How can a binder cover oily side chains on a helical surface while satisfying the charged and polar groups around them? That is the problem posed by this site on a bacterial four helix bundle protein, approached here with a ranked series of nanobody variants. All structures and binding effects are computed, and none was measured in an experiment.

Target sequence: MGNKDIVDRTYSFALRVIKLVSSLPHNKVCEVIGGQLLRSGTSVGANMEEAQAAYSKKEFCNKIGISHKEARESNYWLRLLKDSGQVKAELIKNITSESEEIVKILFSIGKKSKMTVK

Starting nanobody: EVQLVESGGGLVKPGGSLRLSCAASGFTFSDYLMAWFRQAPGKEREFVSAIYLPDFILYARSVKGRFTISRDNAKNSLYLQMNSLRAEDTAVYYCAAKDDIWGWHPPERYDYWGQGTLVTVSS

Here is the predicted structure of the unmutated complex.
């Protein structure tokens, strides 16, 4: 088995966010934070899809940048859910770690693409 | 001065496997997006797969799940593991490199090319 395609990886992350948010306790904190996480977590992959279809280098860099920011925001909401005790640690540990890896990857892509925009 | 040298091509039966290698020199290998393209007789050169980071990998739809791209930056080498080969995979396979990471499908955006290695999938 080879490494997963980055487009597939961000799509899978979105699905994992959807599953997590669907399983959150029914309370005000989880309703608000879960809603934010759902938006940001699915936007990571959506912007990656747009970057793949970009018609210019400038558009590509912009969409990667947005995807990166959404990944950072998703990581923030995940850490809040974890540190506030709203979800069991084992349920959220792996998705939080995945968000951190996605942040690093998208940062590197964004940095490289800005260096070559001329 | 820049060189990309492919190896590992050959004749294989349908369902078989081959591993292609590309040895690179003359540039900072780790800074480049590395890719495989292929060209079947009478057809245009088409994108197969690309890799920039271990976690930044792309595959053409036709090869996804069957081919695995990898790189070893310490050895300046690019690889393509091809499994479950089909007759339509018959082509000359080319190693290519580009300095940026957008626009990976069009061959004209790549800076350096190897001379190719022939893969024939036939009974």
């Amino acid at each position: 088995m080879g490494n997963k395609d980055i487009v597939d990886r961000t799509y899978s992350f979105a699905l994992r966010v959807i599953k997590l948010v669907s399983s959150l306790p029914h309370n005000k904190v989880c309703e608000v934070i879960g809603g934010q996480l759902l938006r940001s977590g699915t936007s990571v992959g959506a912007n990656m899809e747009e970057a793949q279809a970009a018609y210019s280098k400038k558009e590509f860099c912009n969409k990667i940048g947005i995807s990166h920011k959404e990944a950072r925001e998703s990581n923030y909401w995940l850490r809040l859910l974890k540190d506030s005790g709203q979800v069991k640690a084992e349920l959220i540990k792996n998705i939080t770690s995945e968000s951190e890896e996605i942040v690093k990857i998208l940062f590197s892509i964004g940095k490289k693409s800005k260096m070559t925009v001329k | 001065e820049v060189q990309l040298v492919e190896s590992g091509g050959g004749l294989v039966k349908p369902g078989g496997s081959l591993r292609l290698s590309c040895a690179a020199s003359g540039f900072t290998f780790s800074d480049y997006l590395m890719a495989w393209f292929r060209q079947a007789p009478g057809k245009e050169r088409e994108f197969v797969s690309a890799i920039y980071l271990p976690d930044f990998i792309l595959y053409a739809r036709s090869v996804k799940g069957r081919f695995t791209i990898s790189r070893d930056n310490a050895k300046n080498s690019l690889y393509l593991q091809m499994n479950s080969l089909r007759a339509e995979d018959t082509a000359v396979y080319y190693c290519a490199a580009k300095d940026d990471i957008w626009g990976w499908h069009p061959p004209e955006r790549y800076d350096y090319w190897g001379q190719g290695t022939l893969v024939t999938v036939s009974s």

Residues are numbered sequentially along each chain, without an antibody numbering scheme. Each round mutates the working design, the best variant so far, and is compared with it.

## Round 1: position 100

Q: What does D to Q at position 100, in the binder's CDR3 loop, do?

A: It is expected to hurt. D100 forms a salt bridge with target K57 and packs against target T116. Glutamine lacks the charge for that bridge, and the variant has no reliable binding pose.

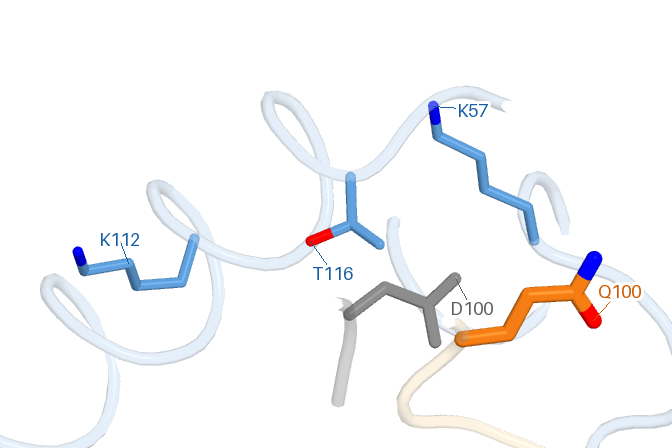
D to Q at position 100, with the old side chain gray, the new one orange and target K57, K112 and T116 blue. Throughout, dashed lines are the polar contacts of just the one model drawn; the description keeps to bonds found in a majority of the models.

## Round 2: positions 52, 56 and 99

Q: What about Y to F at position 52 and F to W at 56, both in CDR2, with D to G at 99 in CDR3?

A: The variant underperforms in silico. Originally, binder Y52 and D99 engage target K112, while binder F56 covers target I6 and I109. The new contacts are uncertain, and no single mutation can be blamed.

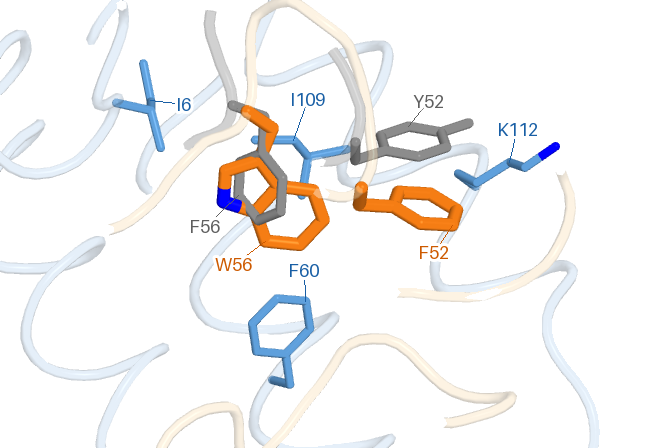
F to W at position 56 and Y to F at 52, near target I6, F60, I109 and K112.

## Round 3: positions 55, 56 and 102

Q: How do D to Y at position 55, F to L at 56 and W to L at 102 fare?

A: A weaker binder is expected. The mutations remove a salt bridge to target R9 and two aromatic side chains, including binder W102, which lies against target S56, K57 and F60. No dependable pose shows which change matters.

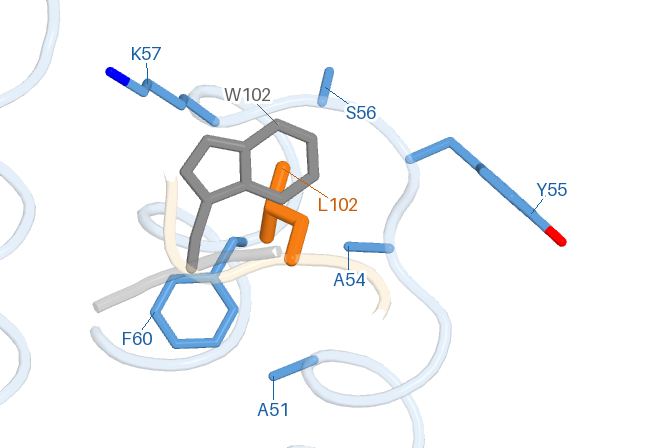
W to L at position 102, near target S56, K57 and F60.

## Round 4: position 101

Q: Does I to L at position 101, in CDR3, matter?

A: It is expected to help and is carried forward. Leucine keeps isoleucine's contacts with target I109 and K112 and also reaches target F60. Its different branching probably fits this patch better, although binder D99 loses a backbone hydrogen bond to target K112.

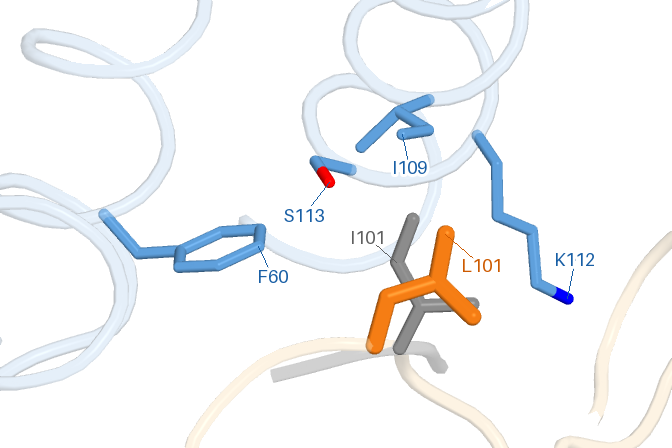
I to L at position 101, near target F60, I109 and K112.

## Round 5: positions 55, 99 and 100

Q: What follows from D to Y at position 55, D to T at 99 and D to Y at 100?

A: The variant underperforms badly in silico. These aspartates pair with target R9, K112 and K57, respectively. Losing those salt bridges together may explain why the binder cannot be placed reliably.

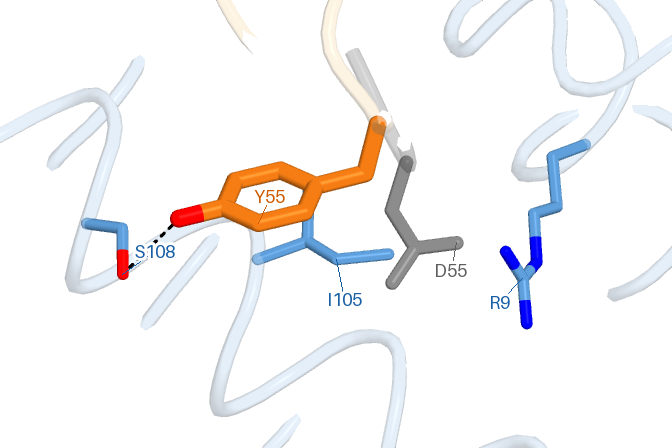
D to Y at position 55, near target R9, I105 and S108.

## Round 6: position 109

Q: What does the CDR3 charge reversal R to E at position 109 do?

A: It is expected to hurt. Arginine only grazes target A54 and Y55, and glutamate makes no lasting contact. The cost may be indirect, as binder L101 and W102 lose their packing with target F60 and Y55, respectively.

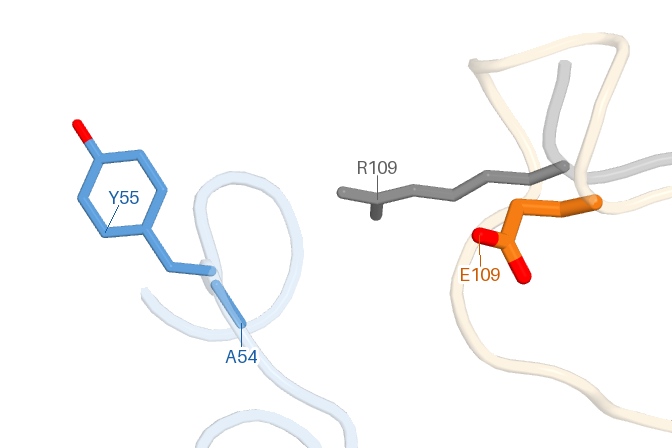
R to E at position 109, near target A54 and Y55.

## Round 7: position 56

Q: How does F to W at position 56 fare alone?

A: Predicted binding is about the same, so phenylalanine stays. The larger ring keeps target I6 and I109 and adds M48 and F60. Binder D99 loses its salt bridge to target K112, perhaps offsetting the gain.

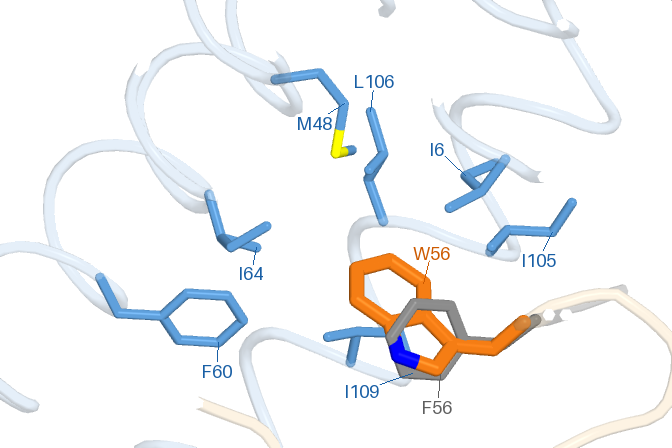
F to W at position 56, near target I6, M48, F60 and I109.

## Round 8: positions 52, 53 and 58

Q: What if CDR2 takes Y to N at position 52, L to Y at 53 and L to G at 58?

A: A much weaker binder is expected. Binder Y52 rests against target K112, while the leucines brush target S108 and the stretch from D5 to V7. Without a trustworthy new pose, the cause is unresolved.

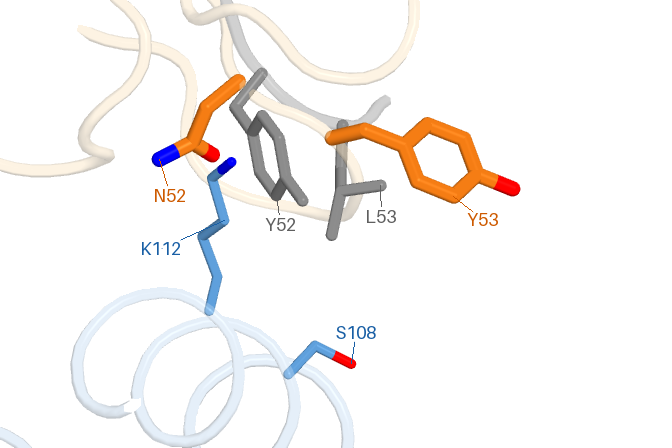
L to Y at position 53 and Y to N at 52, overlaid on the earlier design's pose near target S108 and K112.

## Round 9: position 100

Q: With binder L101 in place, what does D to Q at position 100 do?

A: It is expected to hurt greatly. The charge that pairs with target K57 is gone, and the pose is again uncertain. Both tests suggest that this salt bridge matters.

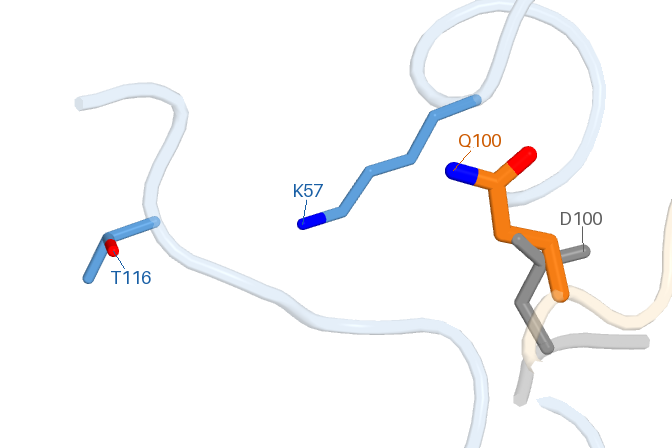
D to Q at position 100, near target K57 and T116.

## Round 10: positions 58, 101 and 102

Q: What about L to Y at position 58, L to N at 101 and W to F at 102?

A: The combination underperforms severely in silico, with no clear pose. Binder L101 and W102 both cover target F60. Making one polar and the other smaller plausibly weakens that packing, though the three effects cannot be separated.

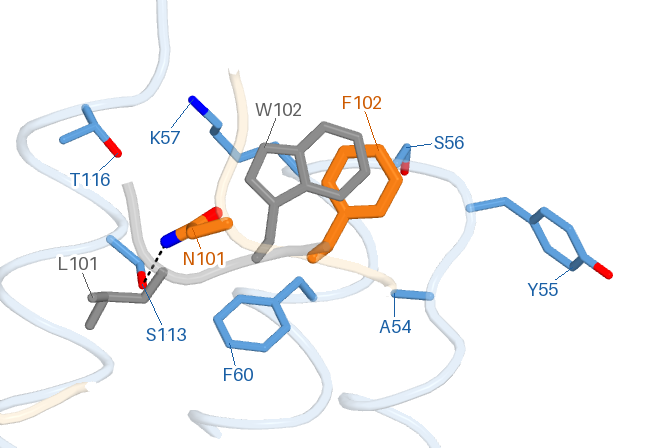
W to F at position 102 and L to N at 101, near target Y55, S56, K57 and F60.

## Round 11: position 105

Q: What comes of H to R at position 105, in CDR3?

A: It performs about equally in silico and is not kept. Histidine lightly touches target Q52, whereas arginine forms a hydrogen bond with it. Such bonds may gain little when water can serve as well.

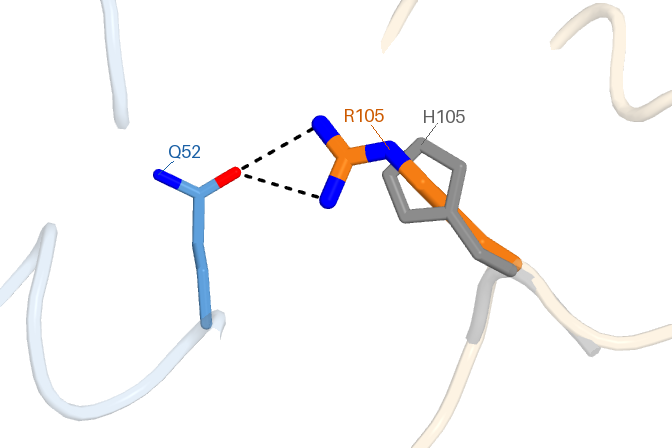
H to R at position 105, near target Q52.

## Round 12: position 101

Q: How does L to Q at position 101 compare?

A: The variant is expected to be a far weaker binder. Leucine sits against target F60, I109 and K112, a largely nonpolar setting that probably suits an amide poorly. Glutamine's own contacts cannot be assigned with confidence.

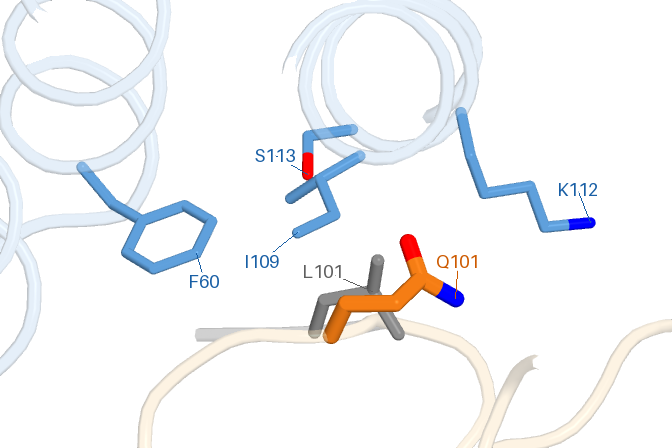
L to Q at position 101, near target F60, I109 and K112.

## Round 13: position 55

Q: What happens with D to G at position 55, in CDR2?

A: It is expected to help greatly and joins the working design. Aspartate pairs with target R9, but also lies against target I105 and near the like charge of target E101. Glycine just skims target I6, R9 and I105, and binder I57 gains packing with target N3. Relief from repulsion and crowding may outweigh the lost salt bridge.

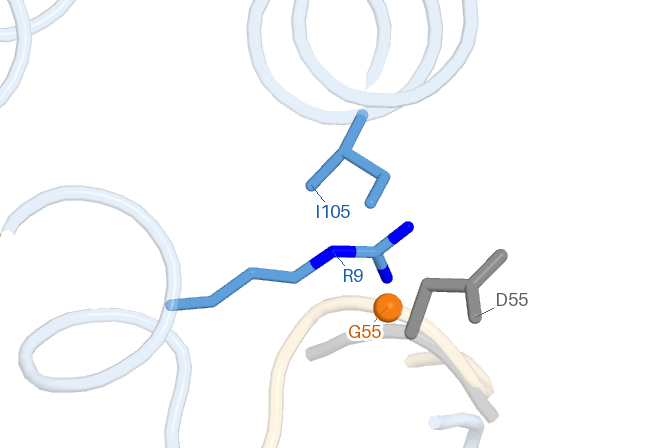
D to G at position 55, near target R9 and I105.

## Round 14: position 105

Q: What does H to Y at position 105 do?

A: It underperforms in silico. Histidine now has no stable contact, whereas tyrosine packs against target Q52, and binder D99 regains its backbone hydrogen bond to target K112. These contacts do not explain the result.

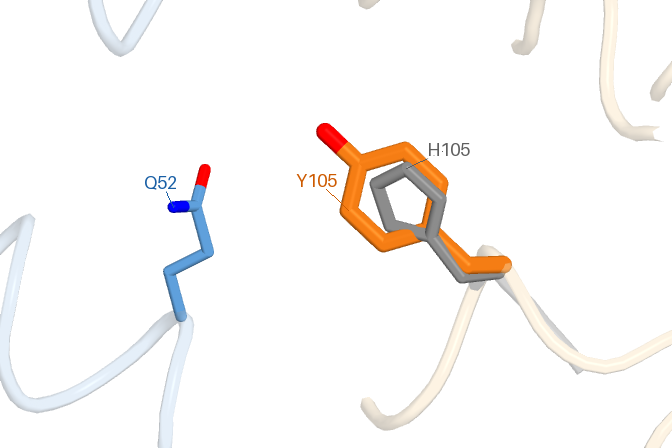
H to Y at position 105, near target Q52.

## Round 15: positions 56, 104 and 105

Q: How do F to Y at position 56, W to P at 104 and H to Y at 105 fare?

A: Together they outperform the working design in silico, and all are kept. Binder Y56 still covers target I6 and I109 and adds a hydrogen bond to target Q52. Proline gives up tryptophan's packing against target Q52 and F60 and, like binder Y105, only brushes Q52. Binder L58 settles against that glutamine, while binder D99 and W102 gain backbone hydrogen bonds with target K112 and S56. No one mutation can take the credit.

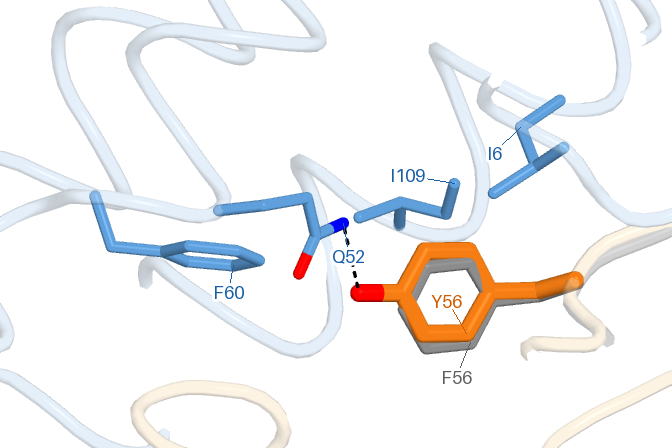
F to Y at position 56, near target I6, Q52, F60 and I109.

## Round 16: position 56

Q: What about Y to L at position 56?

A: A much weaker binder is expected. Leucine retains target I109 but loses target I6 and the hydrogen bond to Q52, and binder L58 and W102 also lose contacts. The site seems to need an aromatic ring's reach.

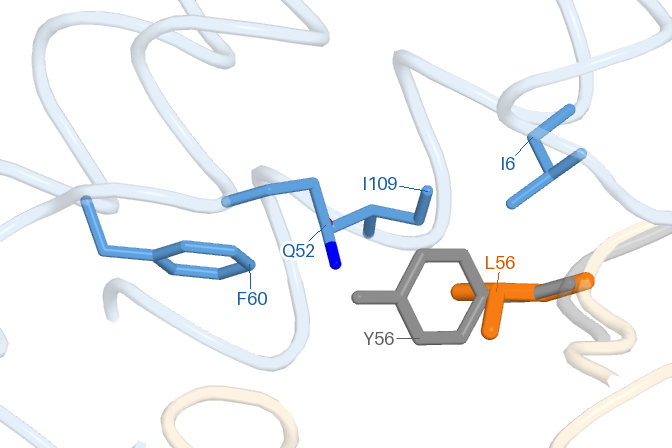
Y to L at position 56, near target I6, Q52, F60 and I109.

## Round 17: position 101

Q: What follows from L to D at position 101?

A: It is expected to hurt severely. Aspartate keeps target F60 and forms a hydrogen bond to S113, but loses packing with I109 and K112. Binder D31 and D99 also release target K112. Burying a charge here is probably costly.

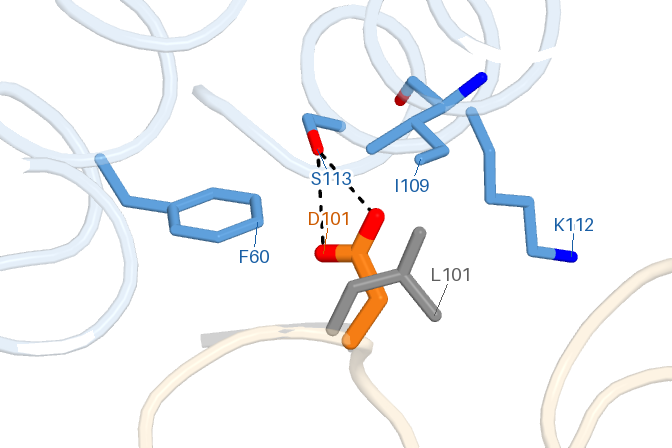
L to D at position 101, near target F60, I109, K112 and S113.

## Round 18: position 53

Q: Does L to G at position 53 matter?

A: Little change in binding is expected, and leucine stays. It only grazes target S108, so glycine, with no stable contact, probably has little to lose, although binder D99 drops its backbone hydrogen bond to target K112.

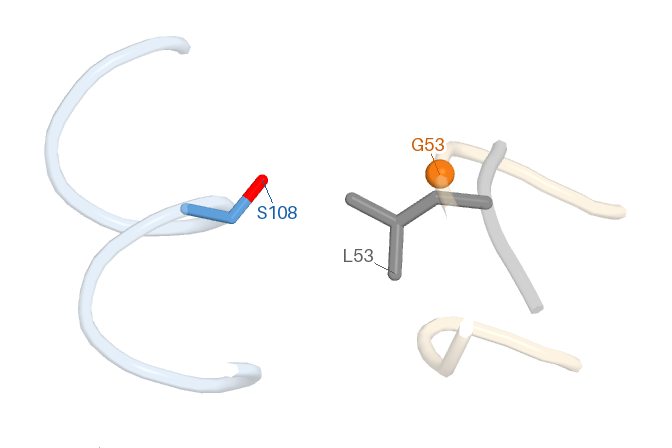
L to G at position 53, near target S108.

## What the predictions favor

The best design is that of round 15, expected to be a much stronger binder than the start. It carries D to G at position 55, F to Y at 56, I to L at 101, W to P at 104 and H to Y at 105, and its interface is modelled with confidence.

Final nanobody: EVQLVESGGGLVKPGGSLRLSCAASGFTFSDYLMAWFRQAPGKEREFVSAIYLPGYILYARSVKGRFTISRDNAKNSLYLQMNSLRAEDTAVYYCAAKDDLWGPYPPERYDYWGQGTLVTVSS

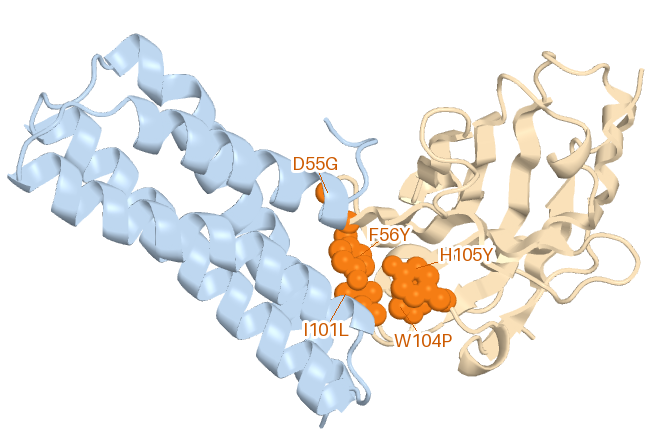
The final complex, with the target pale blue, the binder pale orange and side chains that differ from the start as orange spheres.

The predictions favor a nonpolar center over target I6, F60 and I109, with leucine at binder position 101 and an aromatic ring at 56, where tyrosine also reaches target Q52. Binder W102 covers target A54 to K57 and F60, though it is never mutated alone.

Around that center, they favor aspartate at binder position 100, facing target K57. The model also pairs binder D99 with target K112 and framework K64 with target D8, while binder D31, I57 and Y59 supply backbone hydrogen bonds. At binder position 55, glycine is preferred to an acid near target E101.

The predictions argue against polar or charged side chains at binder position 101, leucine at 56, loss of the charge at 100 and glutamate at 109. An added contact at binder position 105 brings no predicted gain by itself.